The target is a predicted DNA-binding protein with a PD1-like DNA-binding motif from Oscillospiraceae, possibly just one domain of it.

Target sequence: MPAIMNHKIGRLLAIRLGPGEDLLRGILESCQKYDFQNAALLSGIGSLKEVRIFNECLMSTTGEEIVYGYDQEPRAWGGRQGVMELCSVKGTVYTSPNGKSTHDLHVAFSNSAGTVLGGRLAEGSLVNLTAEIVIGELL

Starting antibody Fv, numbered sequentially along each chain: VH: QVQLQQSGAELVKPGASVKISCKASGYTSEFVFFNWVKQRPGKGLEWIGQIFLLNGKTNYNGKFKGKATLTADKSSSTAYMQFSSLTSEDSAVYFCARSFPYGESGMDYWGQGTTLTVSS VL: DIQMTQTTSSLSASLGDRVSISCRASQDIKRYLNWYQQKPDGTVKLLIHYASRLQSGVPSRFSGSGFGTDYSLTITNLEQEDIATYFCQQDDDSPLTFGAGTKLEIK

Backbone model:
């Protein structure tokens, strides 16, 4: 039996993150600023110069994050160093009982060779030029 | 770098009130919690509560509700904790500590601590 | 309230040793687990956040691991400056709670 939560969409928030901004922090701080208690990412695209993710299929059982970018990922497949396409950031943001924003956000991103990778978004994923994100309030 | 500077030691009588301050300097942000933590010898660390600098929203450990009152001044990046009706059980070192309002962060900067002594 | 248990209250080790400090939560805390160091002079620093992320400026000889209810802090190549009390702290649910601490001493 699936768990069902019946929501209505409230306000929409369109944000643009610029060079060097943290993708996760930018999303969470925007939700905090407009007091979105629960939110869904409706769209999210852009370019990244560093990506940090958790992916159990690619990580040790200790849950260490995986880092993609200049100095921390092989660039054997070619392409521009440190630049990746953010193809999607999707998921939900919640306010937990301790007052913190928590999330279940996942990204898909590609390198210059067209390889698509992904996982749960971690703090420290940095925007290259822009990230354009649309956030819907869940009521 | 961020530094948290707390007000000086307090020596007070039972039944008094006291207000301890914590000022953030350096690279500051309004998107932070100021946390308050009590440490008595042999009792470990107890979280008292937090205040969100952006909007002043508080979250208290129920054990300290009614005992401690948290406030903040956004323009000066300063948090305050006021105690009322002090007893000898309130004698402790009190720390402030900064954290971000997201689940992957910890209390990344701590103040030096403020010693409160309640004696008759 | 989520109880955080550090069963070892005191730990003696020699310089250069590898030591591990355990921390257990009374329920799954989803890796929202932080480690703090309190030096003898009372100063407190964050070492590890989110179970395994090394805080900026902390030496790489510190590491954290764990998931669910069981977490550990590991210090390799123990140095004199590592003499301190180490606290775990959960950040999953209110109130935030700390372990009782593990005092590390040099024998």
């Amino acid at each position: 039996m699936p768990a069902i939560m019946n929501h209505k969409i409230g306000r929409l928030l369109a944000i643009r993150l610029g060079p060097g901004e943290d993708l996760l922090r930018g999303i969470l701080e925007s939700c905090q600023k407009y007091d979105f208690q629960n939110a869904a990412l409706l769209s999210g695209i852009g370019s990244l110069k560093e990506v940090r993710i958790f992916n159990e299929c690619l990580m040790s059982t200790t849950g260490e994050e995986i880092v993609y970018g200049y100095d921390q990922e092989p660039r054997a497949w070619g392409g521009r160093q440190g630049v990746m396409e953010l193809c999607s950031v999707k998921g939900t943001v919640y306010t937990s009982p301790n007052g913190k924003s928590t999330h279940d956000l996942h990204v898909a991103f590609s390198n210059s060779a067209g390889t698509v990778l992904g996982g749960r978004l971690a703090e420290g994923s940095l925007v290259n030029l822009t990230a354009e994100i649309v956030i819907g309030e869940l009521l | 770098q961020v530094q948290l500077q707390q007000s000086g030691a307090e020596l007070v009588k039972p039944g008094a009130s006291v207000k301890i301050s914590c000022k953030a300097s350096g690279y500051t942000s309004e998107f932070v919690f100021f946390n308050w933590v009590k440490q008595r010898p042999g009792k470990g660390l107890e979280w008292i509560g937090q205040i969100f600098l952006l909007n002043g929203k508080t979250n208290y450990n129920g054990k300290f509700k009614g005992k401690a009152t948290l406030t903040a001044d956004k323009s000066s990046s300063t948090a305050y904790m006021q105690f009322s009706s002090l007893t000898s059980e309130d004698s402790a070192v009190y720390f402030c500590a900064r954290s971000f309002p997201y689940g992957e962060s910890g209390m990344d900067y701590w103040g030096q601590g403020t010693t409160l002594t309640v004696s008759s | 309230d989520i109880q955080m248990t550090q069963t070892t209250s005191s730990l003696s080790a020699s310089l250069g040793d590898r030591v591990s400090i355990s921390c257990r939560a009374s329920q799954d805390i989803k890796r929202y687990l932080n480690w703090y160091q309190q030096k003898p002079d009372g100063t407190v620093k964050l070492l590890i956040h989110y179970a395994s992320r090394l805080q900026s400026g902390v030496p790489s000889r510190f590491s954290g691991s764990g998931f669910g209810t069981d977490y550990s802090l590991t210090i390799t190549n123990l140095e004199q400056e590592d003499i301190a009390t180490y606290f775990c702290q959960q950040d999953d649910d209110s109130p935030l709670t700390f372990g009782a601490g593990t005092k590390l001493e040099i024998k």

Every structure here is a computer model of the target with its binder, and every binding outcome is predicted from such models, not measured.

## Step 1: heavy-chain Y102F

Heavy-chain Y102, in CDR-H3, lies against R25, L28 and E29 in a target helix. It hydrogen-bonds to E29 and, through its backbone, to target K100. What happens when Y102F removes its hydroxyl?

Result: The replacement is expected to reduce affinity, and the starting design remains the running best. The model cannot place this variant reliably, so there are no new contacts to explain the outcome.

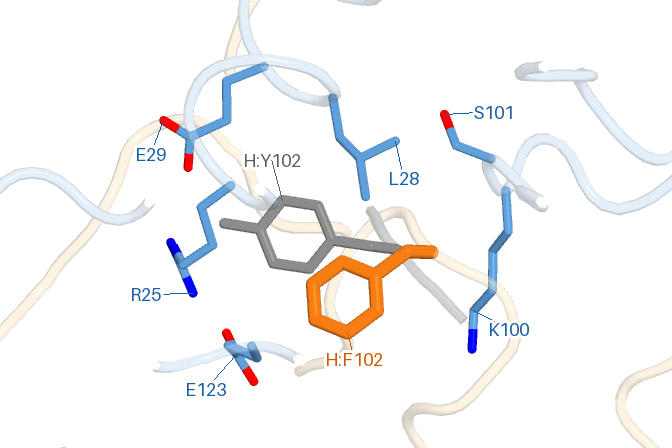
Heavy-chain Y102F near target R25, L28 and E29, with the old side chain gray, the new one orange and target residues blue. Throughout, dashed lines are the polar contacts of just the one model drawn; the description keeps to bonds found in a majority of the models.

## Step 2: heavy-chain F52N

In CDR-H2, heavy-chain F52 rests against Q32 of the target helix. How does the smaller, polar side chain of F52N fare?

Result: Affinity is expected to rise, and this becomes the running best. N52 hydrogen-bonds to Q32, although light-chain D91 loses its packing against target K100. A glutamine amide can both donate and accept hydrogen bonds, so it probably favors another amide over a phenyl ring.

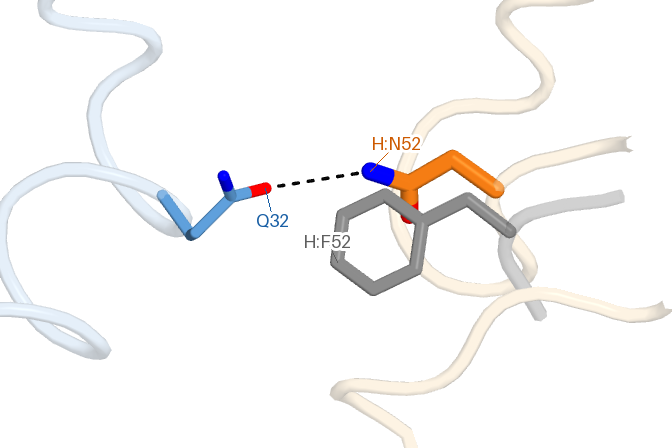
Heavy-chain F52N beside target Q32.

## Step 3: heavy-chain Y102V

Heavy-chain Y102 still covers target R25, L28 and E29 and hydrogen-bonds to E29. What does the short, branched valine of Y102V do here?

Result: It is expected to reduce affinity and is not kept. V102 touches L28 and E29 but loses R25 and the hydrogen bond. Heavy-chain P101 also loses its backbone bond to target Q32. In this version of the loop, those losses seem to outweigh a new salt bridge between light-chain R53 and target E123.

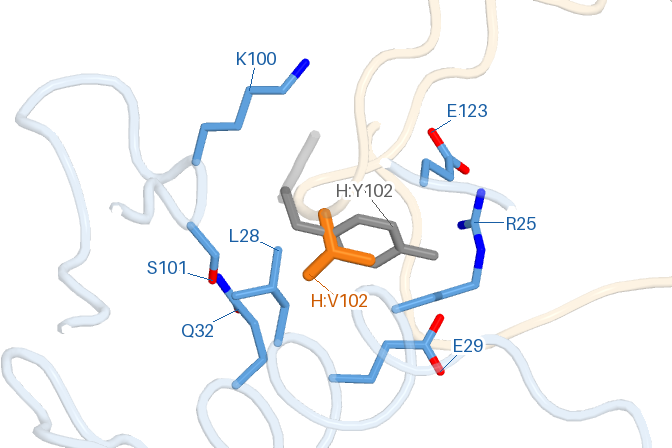
Heavy-chain Y102V near target R25, L28, E29 and Q32.

## Step 4: heavy-chain F100W

Heavy-chain F100, in CDR-H3, only grazes target K100. What comes of enlarging its ring with F100W?

Result: A large reduction in affinity is expected, so F100 stays. W100 merely brushes target R25 and K100, while other heavy-chain residues gain hydrogen bonds to target N98, K100 and S101. These contacts do not explain the drop, though the bulkier ring may be hard for the loop to accommodate.

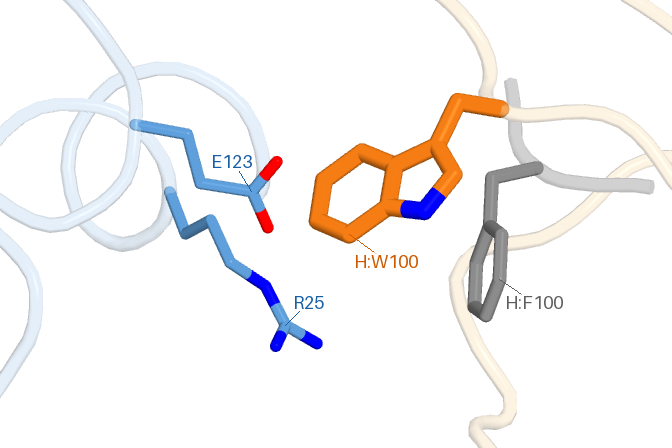
Heavy-chain F100W with target R25 and E123.

## Step 5: light-chain S94L

Light-chain S94, in CDR-L3, sits against N98 in a target loop. Does the larger, hydrophobic side chain of S94L make a difference?

Result: Expected affinity is about the same, and the running best stands. L94 meets N98 just as serine does, and that polar partner probably offers little reward for extra hydrocarbon.

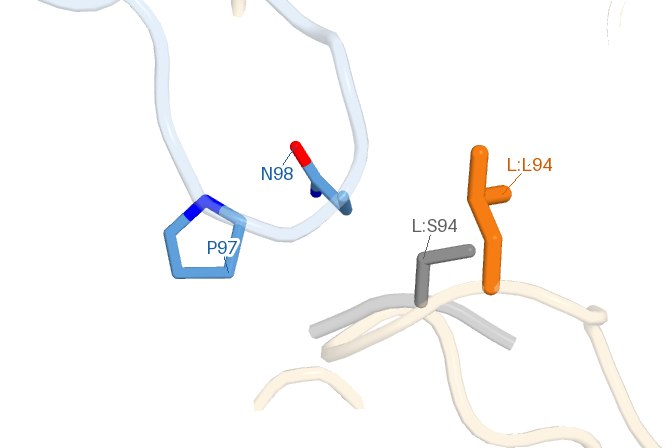
Light-chain S94L beside target P97 and N98.

## Step 6: heavy-chain P101S

Heavy-chain P101, in CDR-H3, leans on target Q32, and its backbone hydrogen-bonds to both Q32 and the backbone of target S101. What follows when P101S trades the rigid ring for serine?

Result: The replacement is expected to enhance affinity and joins the running best. Serine keeps both backbone bonds and adds a side-chain hydrogen bond to Q32. Heavy-chain Y102 gains packing and G103 a backbone bond with target S101, while heavy-chain E104 forms a salt bridge with target R120. Freed from proline's constraint, the loop probably settles better against the target's strands.

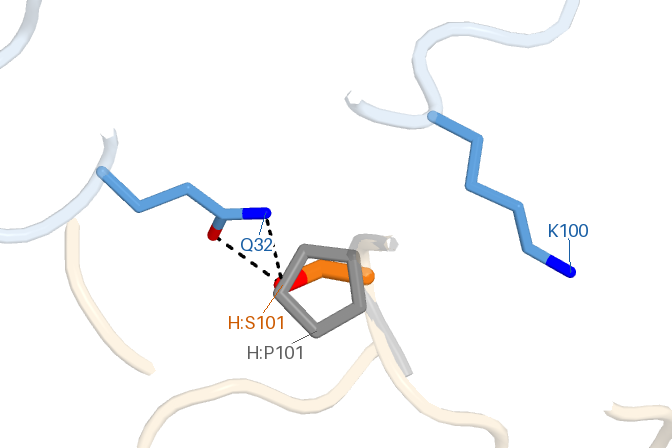
Heavy-chain P101S with target Q32 and K100.

## Step 7: heavy-chain Y102V

Heavy-chain Y102 now touches target R25, L28, E29 and S101, and still hydrogen-bonds to E29. How does Y102V fare with serine as its neighbor?

Result: This time it is expected to enhance affinity, giving a new running best. V102 nestles among target L28, E29, Q32 and S101. Heavy-chain F100 takes up contact with target R25, and heavy-chain E104 gains a backbone bond to target E123.

Only P101S separates this variant from the one in step 3. The more flexible loop likely lets valine fit closely enough to do without tyrosine's hydrogen bond, showing how a replacement's value can depend on the residue next door.

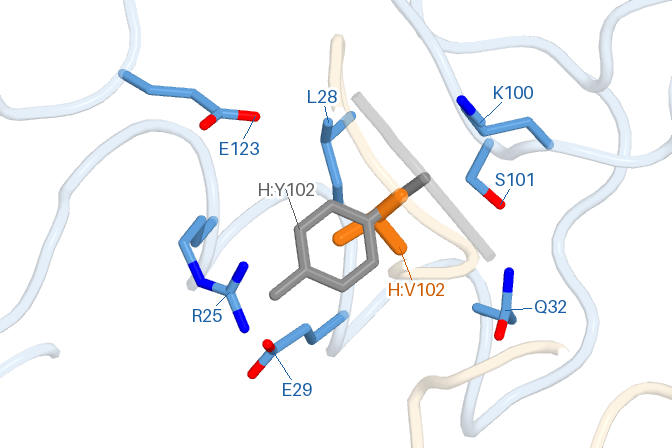
Heavy-chain Y102V with target R25, L28, E29, Q32 and S101.

## Step 8: heavy-chain L54Q

Heavy-chain L54, in CDR-H2, also lies against target Q32. What does L54Q change by placing another amide there?

Result: Little change in affinity is expected, and L54 is retained. Q54 only skims target Q32 and K33 and forms no hydrogen bond with them. An amide near Q32 apparently needs the right geometry to help.

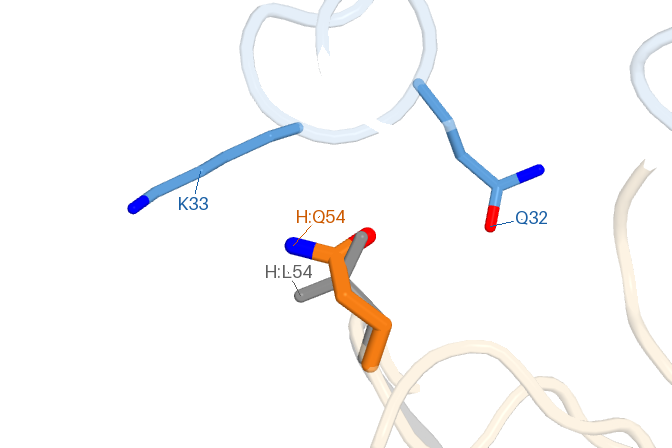
Heavy-chain L54Q near target Q32 and K33.

## Step 9: heavy-chain S101T

Heavy-chain S101 bonds to target Q32 through side chain and backbone, and pairs with the backbone of target S101. S101T keeps the hydroxyl and adds a methyl group. How does the loop respond?

Result: Affinity is expected to fall, so serine stays. T101 preserves all these bonds, but heavy-chain V102 and G103 lose their contacts with target S101, and G103 bonds to target K100 instead. The salt bridge from heavy-chain E104 to target R120 also disappears. Like proline, branched threonine restricts the backbone, which may pull its neighbors out of position.

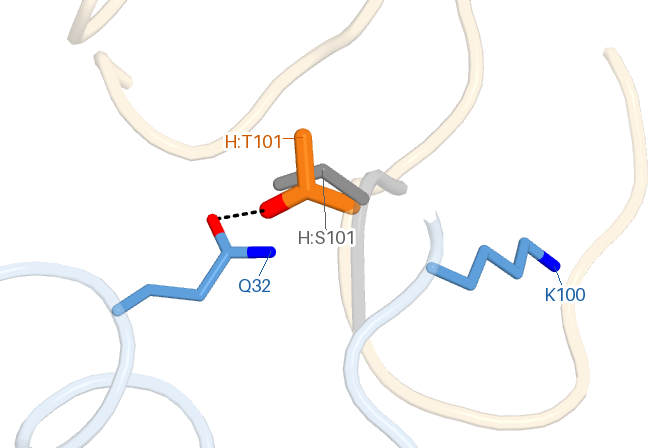
Heavy-chain S101T with target Q32 and K100.

## Step 10: heavy-chain F33W

In CDR-H1, heavy-chain F33 rests on G99 and K100 of a target strand. How does the broader ring of F33W suit this surface?

Result: The replacement is expected to reduce affinity and is dropped. W33 retains G99 but loses K100. Light-chain R31 loses contact with target G63, and light-chain R53 its bond to the backbone of target E123. These distant losses suggest that the larger ring shifts how the antibody sits.

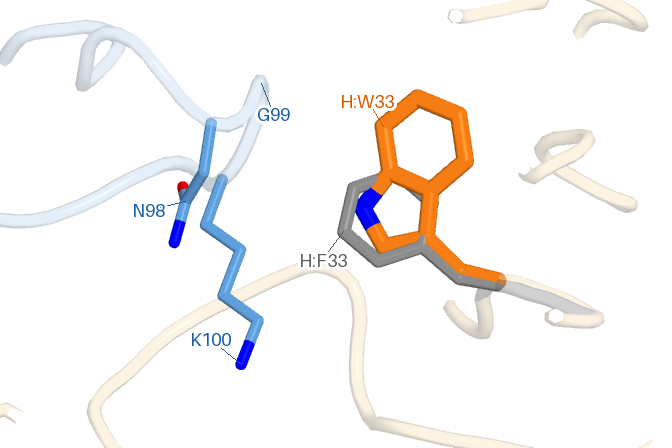
Heavy-chain F33W with target N98, G99 and K100.

## Step 11: light-chain Y32D

Light-chain Y32, in CDR-L1, makes only glancing contact with target T102 and R120. What does Y32D achieve by putting a negative charge near that arginine?

Result: Affinity is expected to stay roughly level, and the running best is unchanged. D32 finds no lasting partner on the target, and light-chain R31 slips off target G63. Aspartate is probably too short to reach R120.

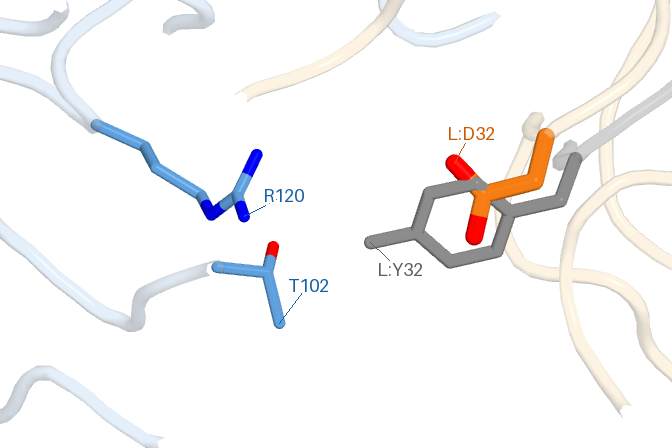
Light-chain Y32D near target T102 and R120.

## Step 12: light-chain R53K

Light-chain R53, in CDR-L2, forms a salt bridge with target E65, lies along target E123 and bonds to its backbone. It also sits near the positive charge of target R52. How does the lysine of R53K compare?

Result: The two are expected to give similar affinity, and arginine is kept. K53 holds only the E65 salt bridge. Either that bridge matters most, or escaping the repulsion from R52 offsets the lost E123 contacts.

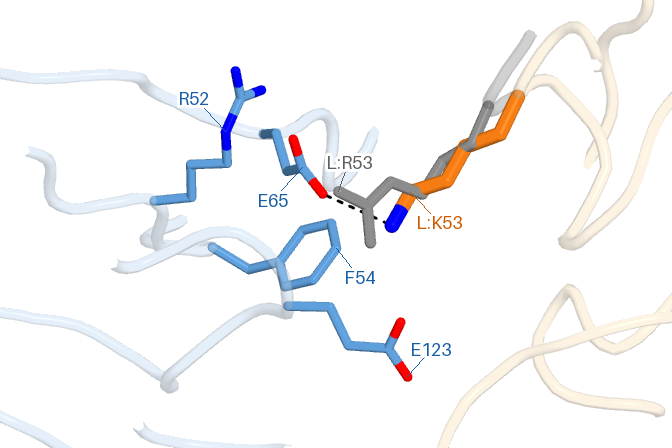
Light-chain R53K among target R52, F54, E65 and E123.

## Step 13: heavy-chain G103W

Heavy-chain G103, in CDR-H3, makes a backbone-to-backbone hydrogen bond with target S101. What happens when G103W gives it a large side chain?

Result: This is expected to reduce affinity sharply, and glycine stays. W103 reaches target R25 and E123, but the backbone bond is gone. Heavy-chain Q50, F100 and V102 also lose their respective contacts with target N98, R25 and S101. Glycine's small size and backbone freedom probably let the loop hug the strand in a way tryptophan cannot.

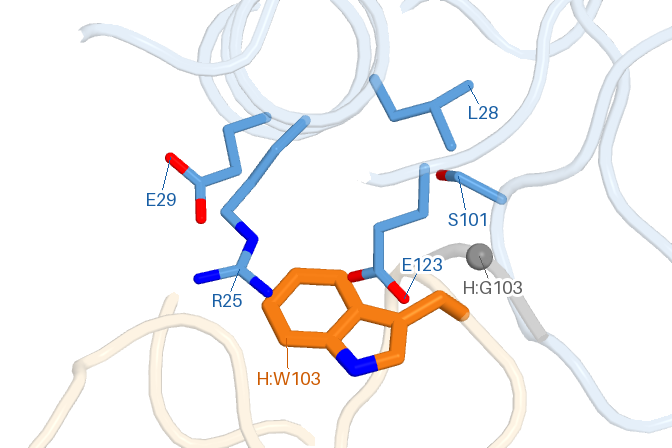
Heavy-chain G103W with target R25, S101 and E123.

## Step 14: light-chain Y32N

Light-chain Y32 still just brushes target T102 and R120. What is the effect of the small, neutral amide of Y32N?

Result: No real change in affinity is expected, so tyrosine remains. N32 has no persistent target contact. Light-chain R31 loses target G63, and light-chain D91 loses a hydrogen bond to target N98. With aspartate also tolerated, this position seems to contribute little.

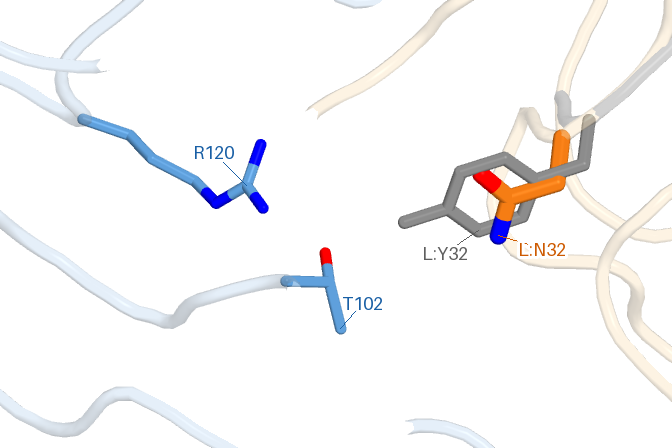
Light-chain Y32N near target T102 and R120.

## Step 15: light-chain L96N

Light-chain L96, in CDR-L3, lies at the edge of contact with target N98. What does L96N do by offering it a polar partner?

Result: Expected affinity hardly moves, and the replacement is not carried forward. N96 remains in marginal contact with N98, while light-chain D91 gives up a hydrogen bond to that target residue. The new amide seems poorly placed to form one itself.

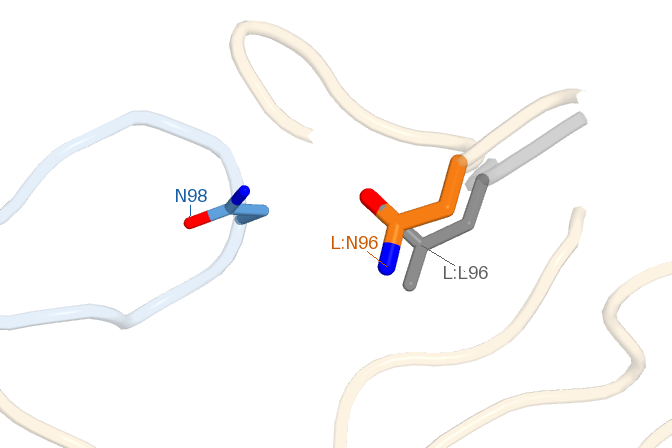
Light-chain L96N near target N98.

## Step 16: heavy-chain F31Y

Heavy-chain F31, in CDR-H1, spans E29, Q32 and K33 on the target helix. How does F31Y fare by adding a hydroxyl among these polar residues?

Result: Affinity is expected to be much the same, and F31 stays. Y31 lies against E29 and K33, loses Q32 and gains no hydrogen bond. The ring common to both residues probably does most of the work.

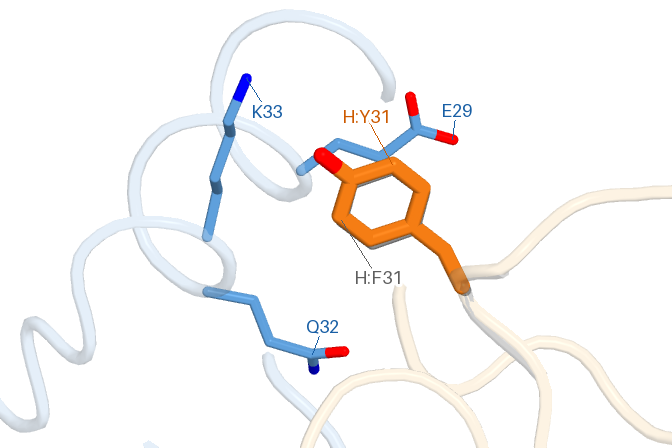
Heavy-chain F31Y with target E29, Q32 and K33.

## What the target wants from a binder

The best design overall carries heavy-chain F52N+P101S+Y102V. Its interface is modeled with confidence, and it is expected to have much greater affinity than the starting design.

Final sequence: VH: QVQLQQSGAELVKPGASVKISCKASGYTSEFVFFNWVKQRPGKGLEWIGQINLLNGKTNYNGKFKGKATLTADKSSSTAYMQFSSLTSEDSAVYFCARSFSVGESGMDYWGQGTTLTVSS VL: DIQMTQTTSSLSASLGDRVSISCRASQDIKRYLNWYQQKPDGTVKLLIHYASRLQSGVPSRFSGSGFGTDYSLTITNLEQEDIATYFCQQDDDSPLTFGAGTKLEIK

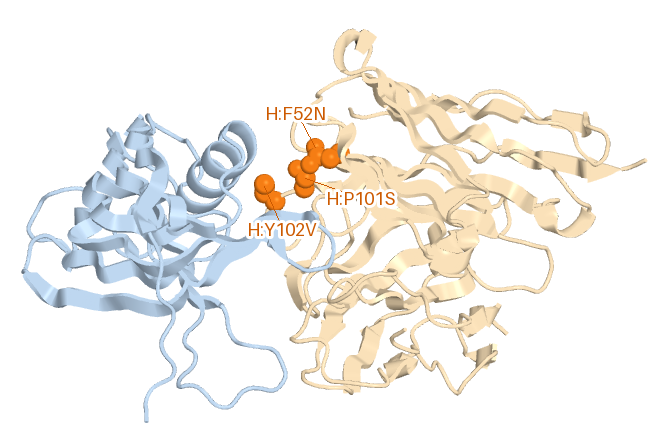
The whole final complex, with the target pale blue, the binder pale orange and the side chains that differ from the start as orange spheres.

The predictions favor small polar side chains that hydrogen-bond to target Q32: asparagine at heavy-chain 52 and serine at 101. They also favor a compact, flexible CDR-H3 between the target's helix and strand. Glycine at heavy-chain 103 allows backbone pairing with target S101, and valine at 102 fits against target L28 and E29, though it helps only once serine precedes it. Phenylalanines at heavy-chain 31, 33 and 100 cover the nonpolar parts of target E29, K33, K100 and R25.

Complementary charges surround this core in the model. Heavy-chain E30, K57 and E104 pair with target K33, D35 and R120, and light-chain R53 and D91 with target E65 and K100. Of these, only R53 is varied, and lysine serves about equally well.

The replacements tried at light-chain 32, 94 and 96 and heavy-chain 31 and 54 make little predicted difference. The predictions argue against proline or threonine at heavy-chain 101, phenylalanine at 102 beside the original proline, and tryptophan at 33, 100 or 103, with the heaviest penalties for added bulk at 100 and 103.